# A two-helix minibinder against elongation factor Ts

The target is elongation factor Ts from an unclassified Chloroflexota bacterium, possibly a single domain of it: MQTSPETTHGHIELYSHANGRIGVMVEINTETEEGAASDAFRKFAHEIALQVTAADLRFVSDADLTCGVLSGLSAETAETARAAGKPQAIIDKIVEGTLEKFKNQNVLLRQPYIRDESITVAQLQQQAVARIGENIVIRRFLRWEIVPQEC

The starting binder has 66 residues: GLSKKERKREKELRELIAWMKRKNAKLERLYEMRKNGKGKLTYEEIEKAIKATKLRMEIIEADFLQ

Predicted structure:
């Protein structure tokens, strides 16, 4: 396992959209208090908050995916394909594609950047690391949206 | 008139919005093709993509106006 510099300082960025109908909170960490207070870091944090607002995401990175979630989706997909009479080789391909689609839809670092789909959020983060000169970790986020209540 | 930075920022915004509008127009055509039994995406998938693109445009426009 490769170690990275510790990111013991950070910033919580808040963003409210559509007159408060969507609210977002993102914790982003970096190496120093000065780094966390810098304009470049705060601008990066703002861009991540906009990205999280744009999509209902569940995970920061692939590393955050739990084995239980992936194995459950695999089993459900395989059973549905088997019940539909698909041969095993086709089932395996369907499962592989379903898992990749799930990751692409739910992982923040995999998202195309909202201002420039030619790069991912992971690449945007690497650009910010280079500009700021400190390691940056997007630690966690929360997105709430006002929706109709269910009985 | 406008400063060099202001003109560049406005141009980038206009280009991005125009691109997203074309993306939505393609999605709406796919929706119509689905009515004729064509295409691989479900109605649900197409509607989700249209909503996502609209929200993205709203966020970018709102941030520009700050």
């Amino acid at each position: 396992m490769q170690t990275s510099p510790e990111t013991t300082h950070g910033h919580i960025e808040l963003y409210s959209h559509a007159n408060g109908r969507i609210g977002v909170m993102v914790e982003i960490n970096t190496e120093t208090e000065e780094g966390a207070a810098s304009d470049a870091f705060r601008k990066f944090a703002h861009e991540i908050a906009l990205q999280v607002t744009a999509a209902d995401l569940r995970f920061v990175s692939d590393a955050d995916l739990t084995c239980g979630v992936l194995s459950g989706l695999s089993a459900e997909t395989a059973e549905t394909a088997r019940a539909a009479g698909k041969p095993q080789a086709i089932i395996d391909k369907i499962v592989e594609g379903t898992l990749e689609k799930f990751k692409n839809q739910n992982v923040l670092l995999r998202q195309p950047y909202i201002r420039d789909e030619s790069i991912t959020v992971a690449q945007l983060q690497q650009q910010a690391v280079a500009r700021i000169g400190e390691n940056i970790v997007i630690r966690r986020f929360l997105r709430w949206e006002i929706v109709p209540q269910e009985c | 008139g406008l400063s060099k930075k202001e003109r560049k920022r406005e141009k980038e915004l206009r280009e991005l919005i125009a691109w997203m509008k074309r993306k939505n127009a393609k999605l709406e055509r796919l929706y119509e093709m689905r009515k004729n039994g064509k295409g691989k995406l479900t109605y649900e998938e197409i509607e989700k993509a249209i909503k996502a693109t609209k929200l993205r445009m709203e966020i970018i426009e709102a941030d520009f106006l700050q």

On the target, the site includes a helical face bearing His46, Glu47, Leu50, Thr53 and Ala54, with strand residues His17 and Ile22 alongside. A loop contributes Pro112, Ile114, Arg115 and Glu117, and Lys101 lies on another helix. The binder's first helix meets the loop, while its second spans the helical face, strands and loop.

All structures and outcomes here are computed predictions, untested by experiment. Each candidate is built from, and compared with, the best design so far, called the parent sequence.

## The middle of the second helix and the Lys101 contact

The first candidate is L55M+R56Y. Binder Leu55 rests on target Ile22 and Ala54, while binder Arg56 lies against target Ile114, hydrogen-bonds to its backbone and forms a salt bridge with Glu117. The candidate scores above the start and becomes the parent sequence. Met55 meets target Thr53 and Ala54, and Tyr56 covers Ala54 and Ile114. Binder Trp19 gains a hydrogen bond to the backbone of target Arg115, and binder Lys26 pairs with target Glu117. These gains may offset the arginine's lost bonds, though neither mutation can be credited alone.

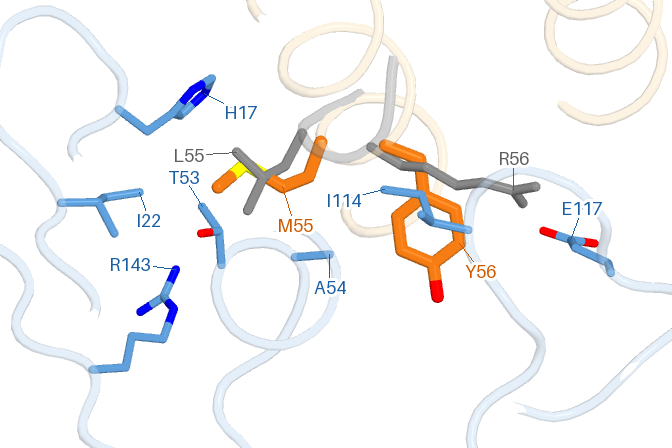
L55M+R56Y near target Ile22, Ala54, Ile114 and Glu117, with old side chains gray, new ones orange and target residues blue. Here and below, any dashes link polar atoms that lie close in one sampled model; the text goes by what most predictions agree on, which may be fewer bonds.

E45Y+E58S replaces binder Glu45, which forms a salt bridge with target Lys101, and binder Glu58, which grazes target His17. Predicted affinity decreases sharply, and the binder has no reliable placement. Tyrosine cannot supply the negative charge that Lys101 paired with, which is one possible cause.

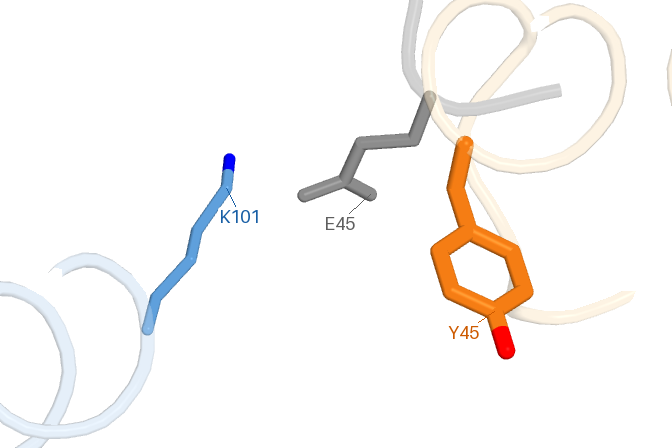
E45Y beside target Lys101, overlaid on the parent's pose.

E45T+I59L alters the same salt bridge along with binder Ile59, which sits among target His17, Leu50, Thr53, Ala54 and Ile114. This candidate is far inferior by the score. Its binding mode is uncertain, so either the missing charge or leucine's different branching could be responsible.

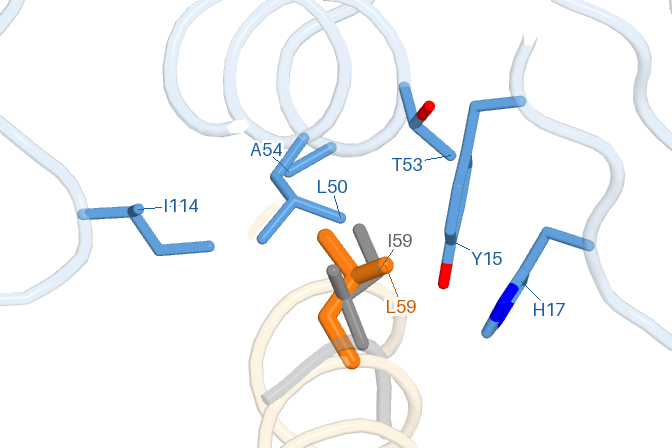
I59L among target His17, Leu50, Thr53, Ala54 and Ile114.

In M55F+I60L, the outgoing binder Met55 touches target Thr53 and Ala54, and binder Ile60 touches target Ile114 and Arg115. The predicted effect is positive, and both mutations are carried forward. Phe55 extends to target His17 and Ile22 while retaining methionine's partners, and Leu60 keeps those of isoleucine. Binder Glu58 also settles against target His17, although Trp19 loses its bond to the target's Arg115 backbone. A broad ring plausibly fills the patch between helix and strands better, but Leu60 may contribute too.

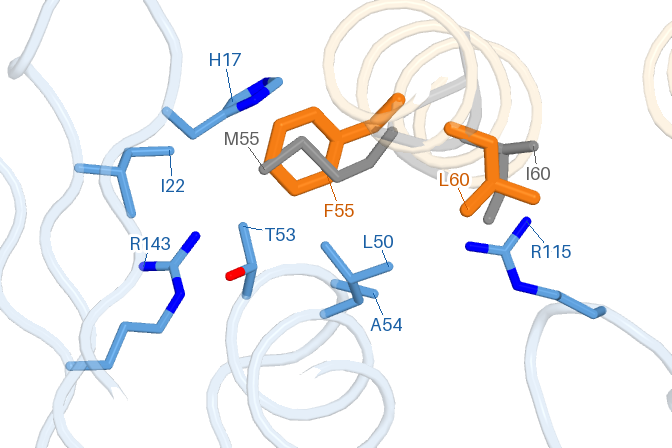
M55F+I60L with target His17, Ile22, Thr53, Ala54 and Arg115.

## The second helix toward the C-terminus

Binder Asp63 hydrogen-bonds to target His46, lies against Leu50 and forms a salt bridge with Arg115, though it is also near the like-charged Glu47. D63M+Q66W changes it together with binder Gln66, which only brushes target Tyr15 and Ser16. The pair is predicted to diminish binding greatly, and no dependable complex emerges. Methionine removes the charge clash, but probably at the greater cost of the polar bonds.

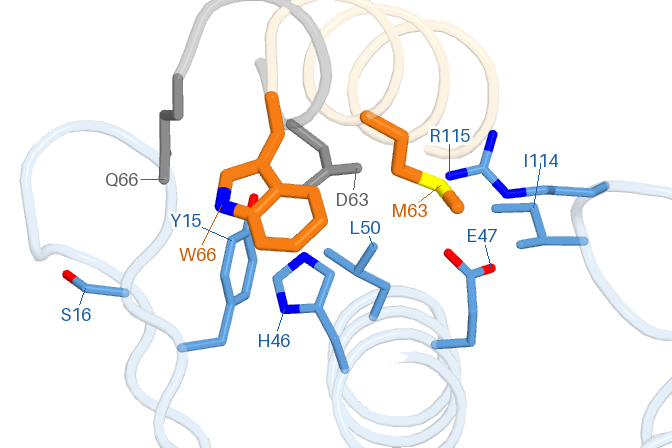
D63M+Q66W near target Tyr15, Ser16, His46, Glu47 and Arg115.

E58I+L60M+D63I replaces binder Glu58 at target His17, binder Leu60 at target Ile114 and Arg115, and Asp63 again. It scores far below the parent sequence. With the pose unresolved, the effects cannot be separated, but isoleucine cannot reproduce aspartate's bonds to target His46 and Arg115.

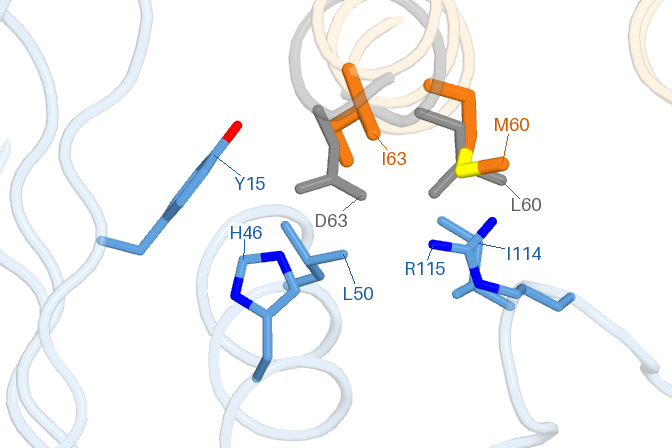
D63I and L60M near target His46, Leu50, Ile114 and Arg115.

D63V+Q66M again exchanges the binder's aspartate at target His46 and Arg115 and its glutamine near target Tyr15. Predicted affinity decreases steeply, and the docking is unreliable. Hydrophobic residues of differing size at binder position 63 have now fared alike, suggesting that polarity matters there, although each came with other mutations.

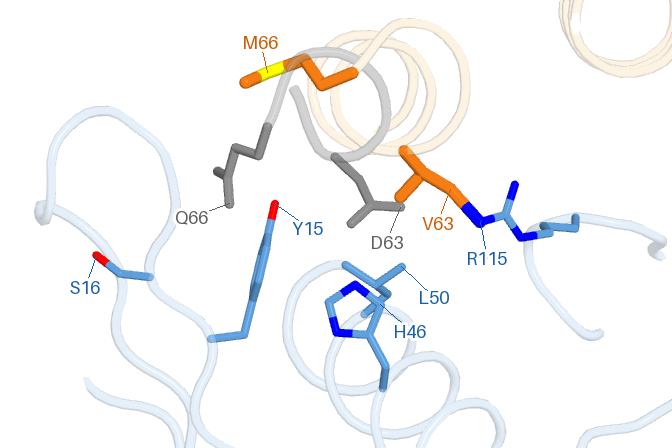
D63V+Q66M near target Tyr15, Ser16, His46 and Arg115.

I59L+L60G changes neighbouring binder residues: Ile59, against target His17, Leu50, Thr53 and Ala54, and Leu60, against target Ile114 and Arg115. The predicted effect is strongly negative, with no convincing pose. Glycine removes a packing side chain and tends to destabilize helices. I59L also appeared in an earlier poorly scoring candidate, so it may share the responsibility.

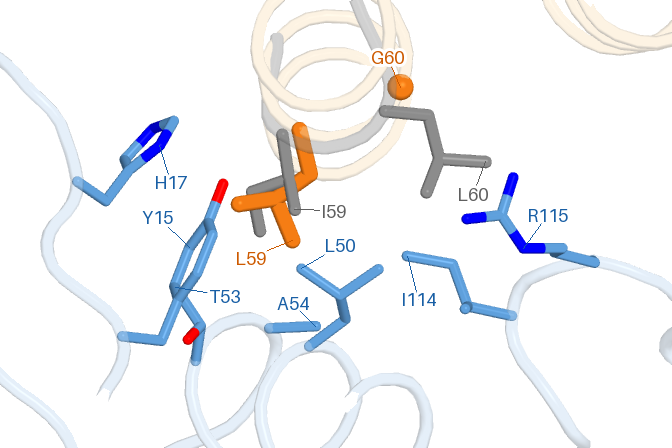
I59L+L60G overlaid on the parent's pose, near target His17, Leu50, Ala54, Ile114 and Arg115.

## The rim and the loop-facing residues

R22K+Q66T concerns the rim, where binder Arg22 skims target Arg115 and binder Gln66 skims target Tyr15 and Ser16. The candidate is inferior by the score. Neither new residue keeps a consistent contact, and binder Glu58 leaves target His17. Such marginal changes do not clearly explain the decline.

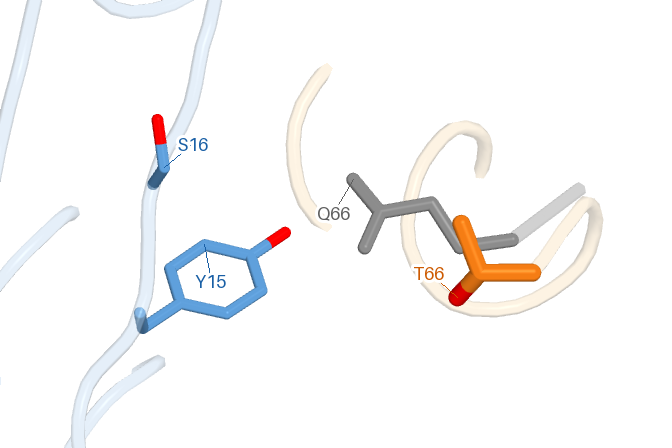
Q66T beside target Tyr15 and Ser16.

W19S+Y56R+L60Y acts along the target loop. Binder Trp19 now hydrogen-bonds to the backbone of target Ile114 and leans on Arg115. Binder Tyr56 covers target Ala54 and Ile114, and binder Leu60 meets target Ile114 and Arg115. The combination scores below the parent sequence. Arg56 regains its salt bridge with target Glu117, while Tyr60 reaches target Leu50 and bonds to the Arg115 backbone. However, Ser19 makes no lasting contact, and binder Asp63 loses its salt bridge with target Arg115. Those losses apparently outweigh the additions.

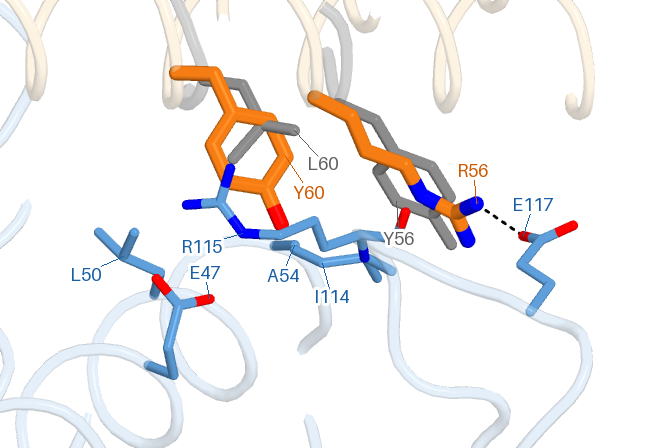
L60Y and Y56R with target Leu50, Ile114, Arg115 and Glu117.

Y56E+E58L replaces the binder's tyrosine over target Ala54 and Ile114 and its glutamate at target His17. It is predicted to diminish binding substantially. The binder adopts a different pose, with Leu58 on target His17, Leu50, Thr53 and Ala54, and Glu56 disengaged. Leucine may be competing for the patch that binder Ile59 occupied, while an acid at position 56 would be poorly suited to the vicinity of target Glu117.

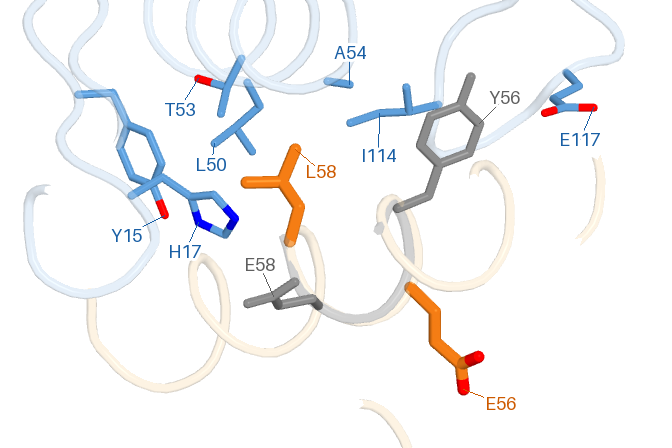
Y56E+E58L near target His17, Leu50, Thr53, Ala54 and Glu117.

## The patch around target His17, Ile22 and Ala54

F55Y+A62N adds a hydroxyl to binder Phe55, which contacts target His17, Ile22, Thr53 and Ala54. It also enlarges binder Ala62, which lightly touches target Tyr15 and His17. The predicted effect is heavily negative, and the binder's position is uncertain. The hydroxyl may lack room or a bonding partner, or asparagine, a weaker helix former than alanine, may be the problem.

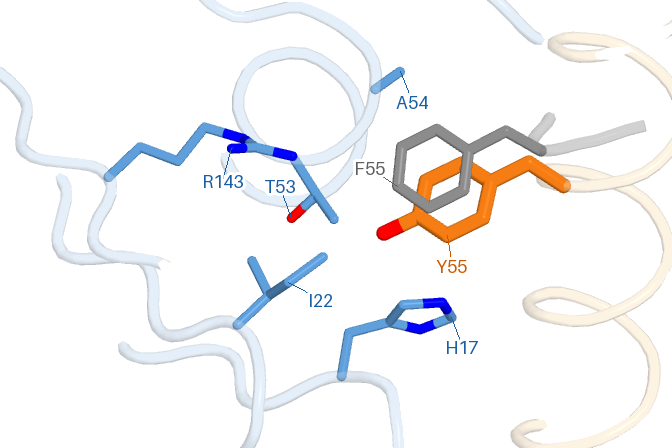
F55Y overlaid on the parent's pose, near target His17, Ile22, Thr53 and Ala54.

R22K+F55L changes the binder's arginine at the edge of target Arg115 and its ring on the His17 and Ile22 patch. It scores far below the parent sequence. Leu55 touches only target Ala54, Lys22 has no stable partner, and binder Trp19 shifts from target Ile114 and Arg115 to Glu117. R22K accompanied a smaller decline earlier, so the lost coverage at position 55 is the likelier main cause.

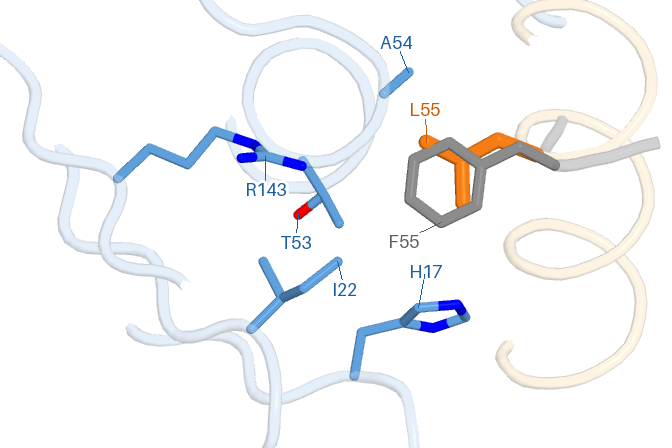
F55L near target His17, Ile22, Thr53 and Ala54.

F55L+D63T replaces the same ring along with binder Asp63, the partner of target His46 and Arg115. Predicted affinity decreases markedly. Leu55 reaches only target Ile22 and Ala54, and Thr63 retains only Leu50. Binder Lys51 gains a salt bridge with target Glu145 but approaches the like-charged Arg143, and binder Glu58 hydrogen-bonds to target His17. These additions seem unable to compensate, and threonine's hydroxyl does not recover aspartate's bonds.

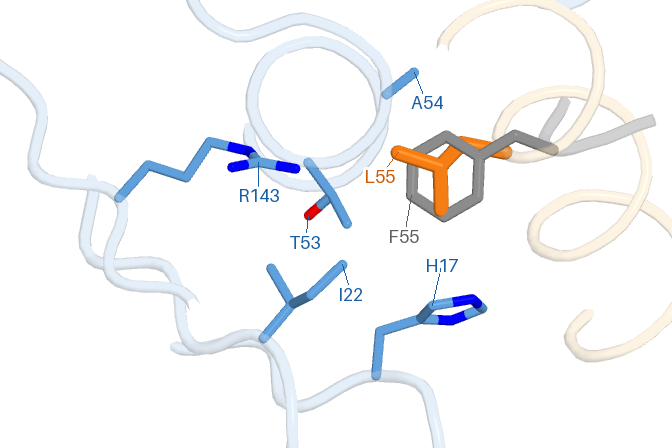
F55L with target His17, Ile22, Ala54 and Arg143.

F55Y+D63P again alters the binder's ring at target Ile22 and its acid at target His46 and Arg115. By the score it is greatly inferior, and no pose can be trusted. Proline removes the charge and interrupts helical hydrogen bonding, so this result says little about tyrosine itself.

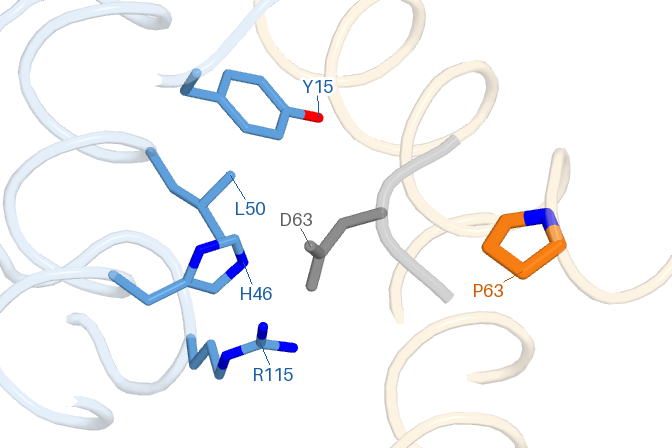
D63P overlaid on the parent's pose, near target His46, Leu50 and Arg115.

E58P+I59V+A62N changes three binder residues bordering target His17, of which Ile59 also contacts target Leu50, Thr53 and Ala54. The candidate is predicted to diminish binding severely, leaving the arrangement of the complex in doubt. A proline within the helix could distort the binding face, and valine offers less packing surface than isoleucine.

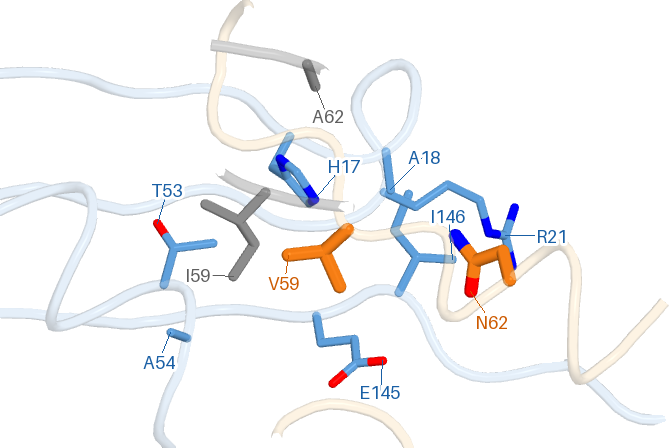
I59V and A62N near target His17, Thr53, Ala54 and Glu145.

## Around target Ile114 and Glu117

In K23Y+N36T+Y56R, binder Lys23 starts out paired with target Glu117, binder Asn36 has no regular target contact, and binder Tyr56 covers target Ala54 and Ile114. Predicted affinity increases, and this becomes the parent sequence. Tyr23 lies against target Glu117 and hydrogen-bonds to it and to the Ile114 backbone. Arg56 rests on target Ile114, bonds to the Pro112 backbone and forms a salt bridge with Glu117. Binder Trp19 switches its hydrogen bond to the target's Arg115 backbone, while Thr36 stays uninvolved.

The gain plausibly comes from this network around the loop. Arg56 was also present in the lower-scoring W19S+Y56R+L60Y, so its value may depend on its neighbours.

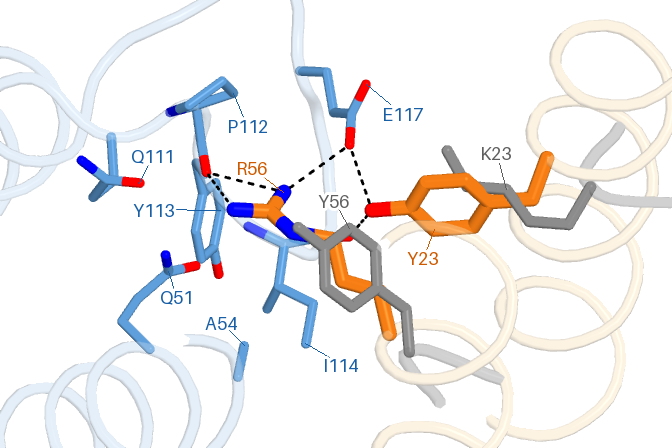
K23Y and Y56R with target Pro112, Ile114 and Glu117.

Y23F+K26S+E45V removes the hydroxyl from binder Tyr23, which bonds to target Ile114 and Glu117. It also replaces binder Lys26 and Glu45, the salt-bridge partners of target Glu117 and Lys101 respectively. The candidate scores well below the parent sequence, a large drop. Phe23 only grazes target Ile114, Ser26 and Val45 make no persistent contact, and binder Trp19 and Arg56 lose their bonds to the target backbone. The polar contacts appear to support one another, though no single loss is isolated.

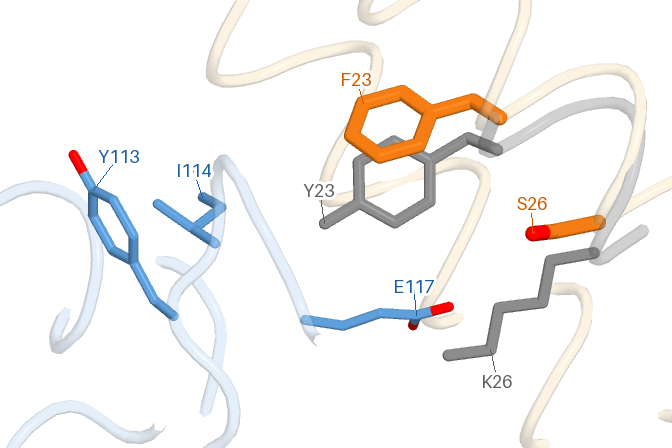
Y23F and K26S near target Tyr113, Ile114 and Glu117.

R56Y+A62L exchanges binder Arg56, engaged with target Pro112, Ile114 and Glu117, and binder Ala62, at the fringe of target Tyr15 and His17. The predicted effect is negative. Tyr56 returns to target Ala54 and Ile114, Leu62 contacts target His17, and binder Glu58 hydrogen-bonds to that histidine. Unlike in the first candidate, R56Y here accompanies a decline, suggesting that arginine suits the loop better with Tyr23 present, although Leu62 could also be responsible.

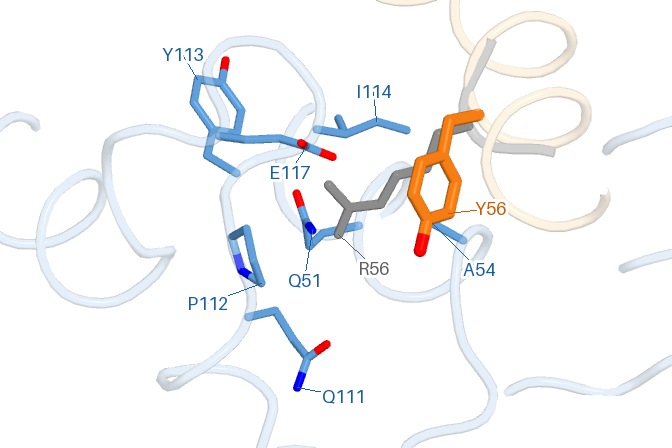
R56Y near target Pro112, Ala54, Ile114 and Glu117.

## What the target asks of a binder

The best design comes from the K23Y+N36T+Y56R candidate and differs from the start by K23Y+N36T+L55F+I60L. It scores far above the start, and its interface is predicted with confidence.

Its sequence is: GLSKKERKREKELRELIAWMKRYNAKLERLYEMRKTGKGKLTYEEIEKAIKATKFRMEILEADFLQ

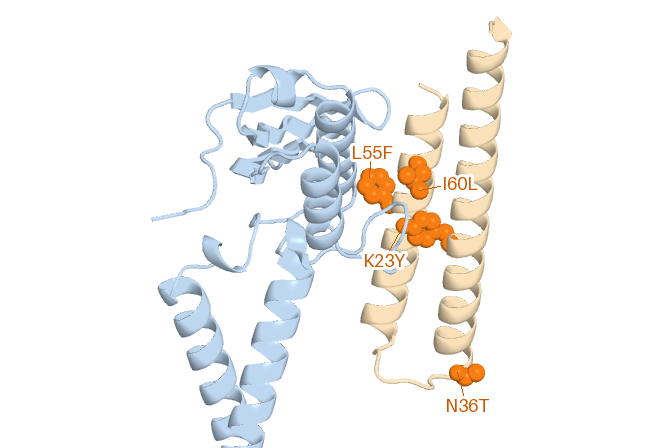
The final complex, with the target pale blue, the binder pale orange and side chains that differ from the start as orange spheres.

The predictions favor a nonpolar core on the binder's second helix. Phe55 covers target His17, Ile22, Thr53 and Ala54, Ile59 sits over target Leu50 and its neighbours, and Leu60 lies against target Ile114 and Arg115.

Around that core, they favor specific polar partners. The target loop suits hydrogen-bonding aromatics at binder positions 19 and 23, tryptophan and tyrosine respectively, with positive Lys26 and Arg56 facing target Glu117. Tyrosine is also workable at binder position 56 in some backgrounds. Acidic side chains suit binder position 63, at target His46 and Arg115, and position 45, at target Lys101.

The predictions argue against removing those acids, shrinking the binder's Phe55 or Trp19, reshaping Ile59, placing an acid at position 56, or putting proline or glycine in the second helix. Replacements of binder Glu58 and Ala62, and tyrosine at position 55, also appear only in lower-scoring candidates. Because every candidate combines mutations, these preferences remain inferences, best supported where different combinations agree.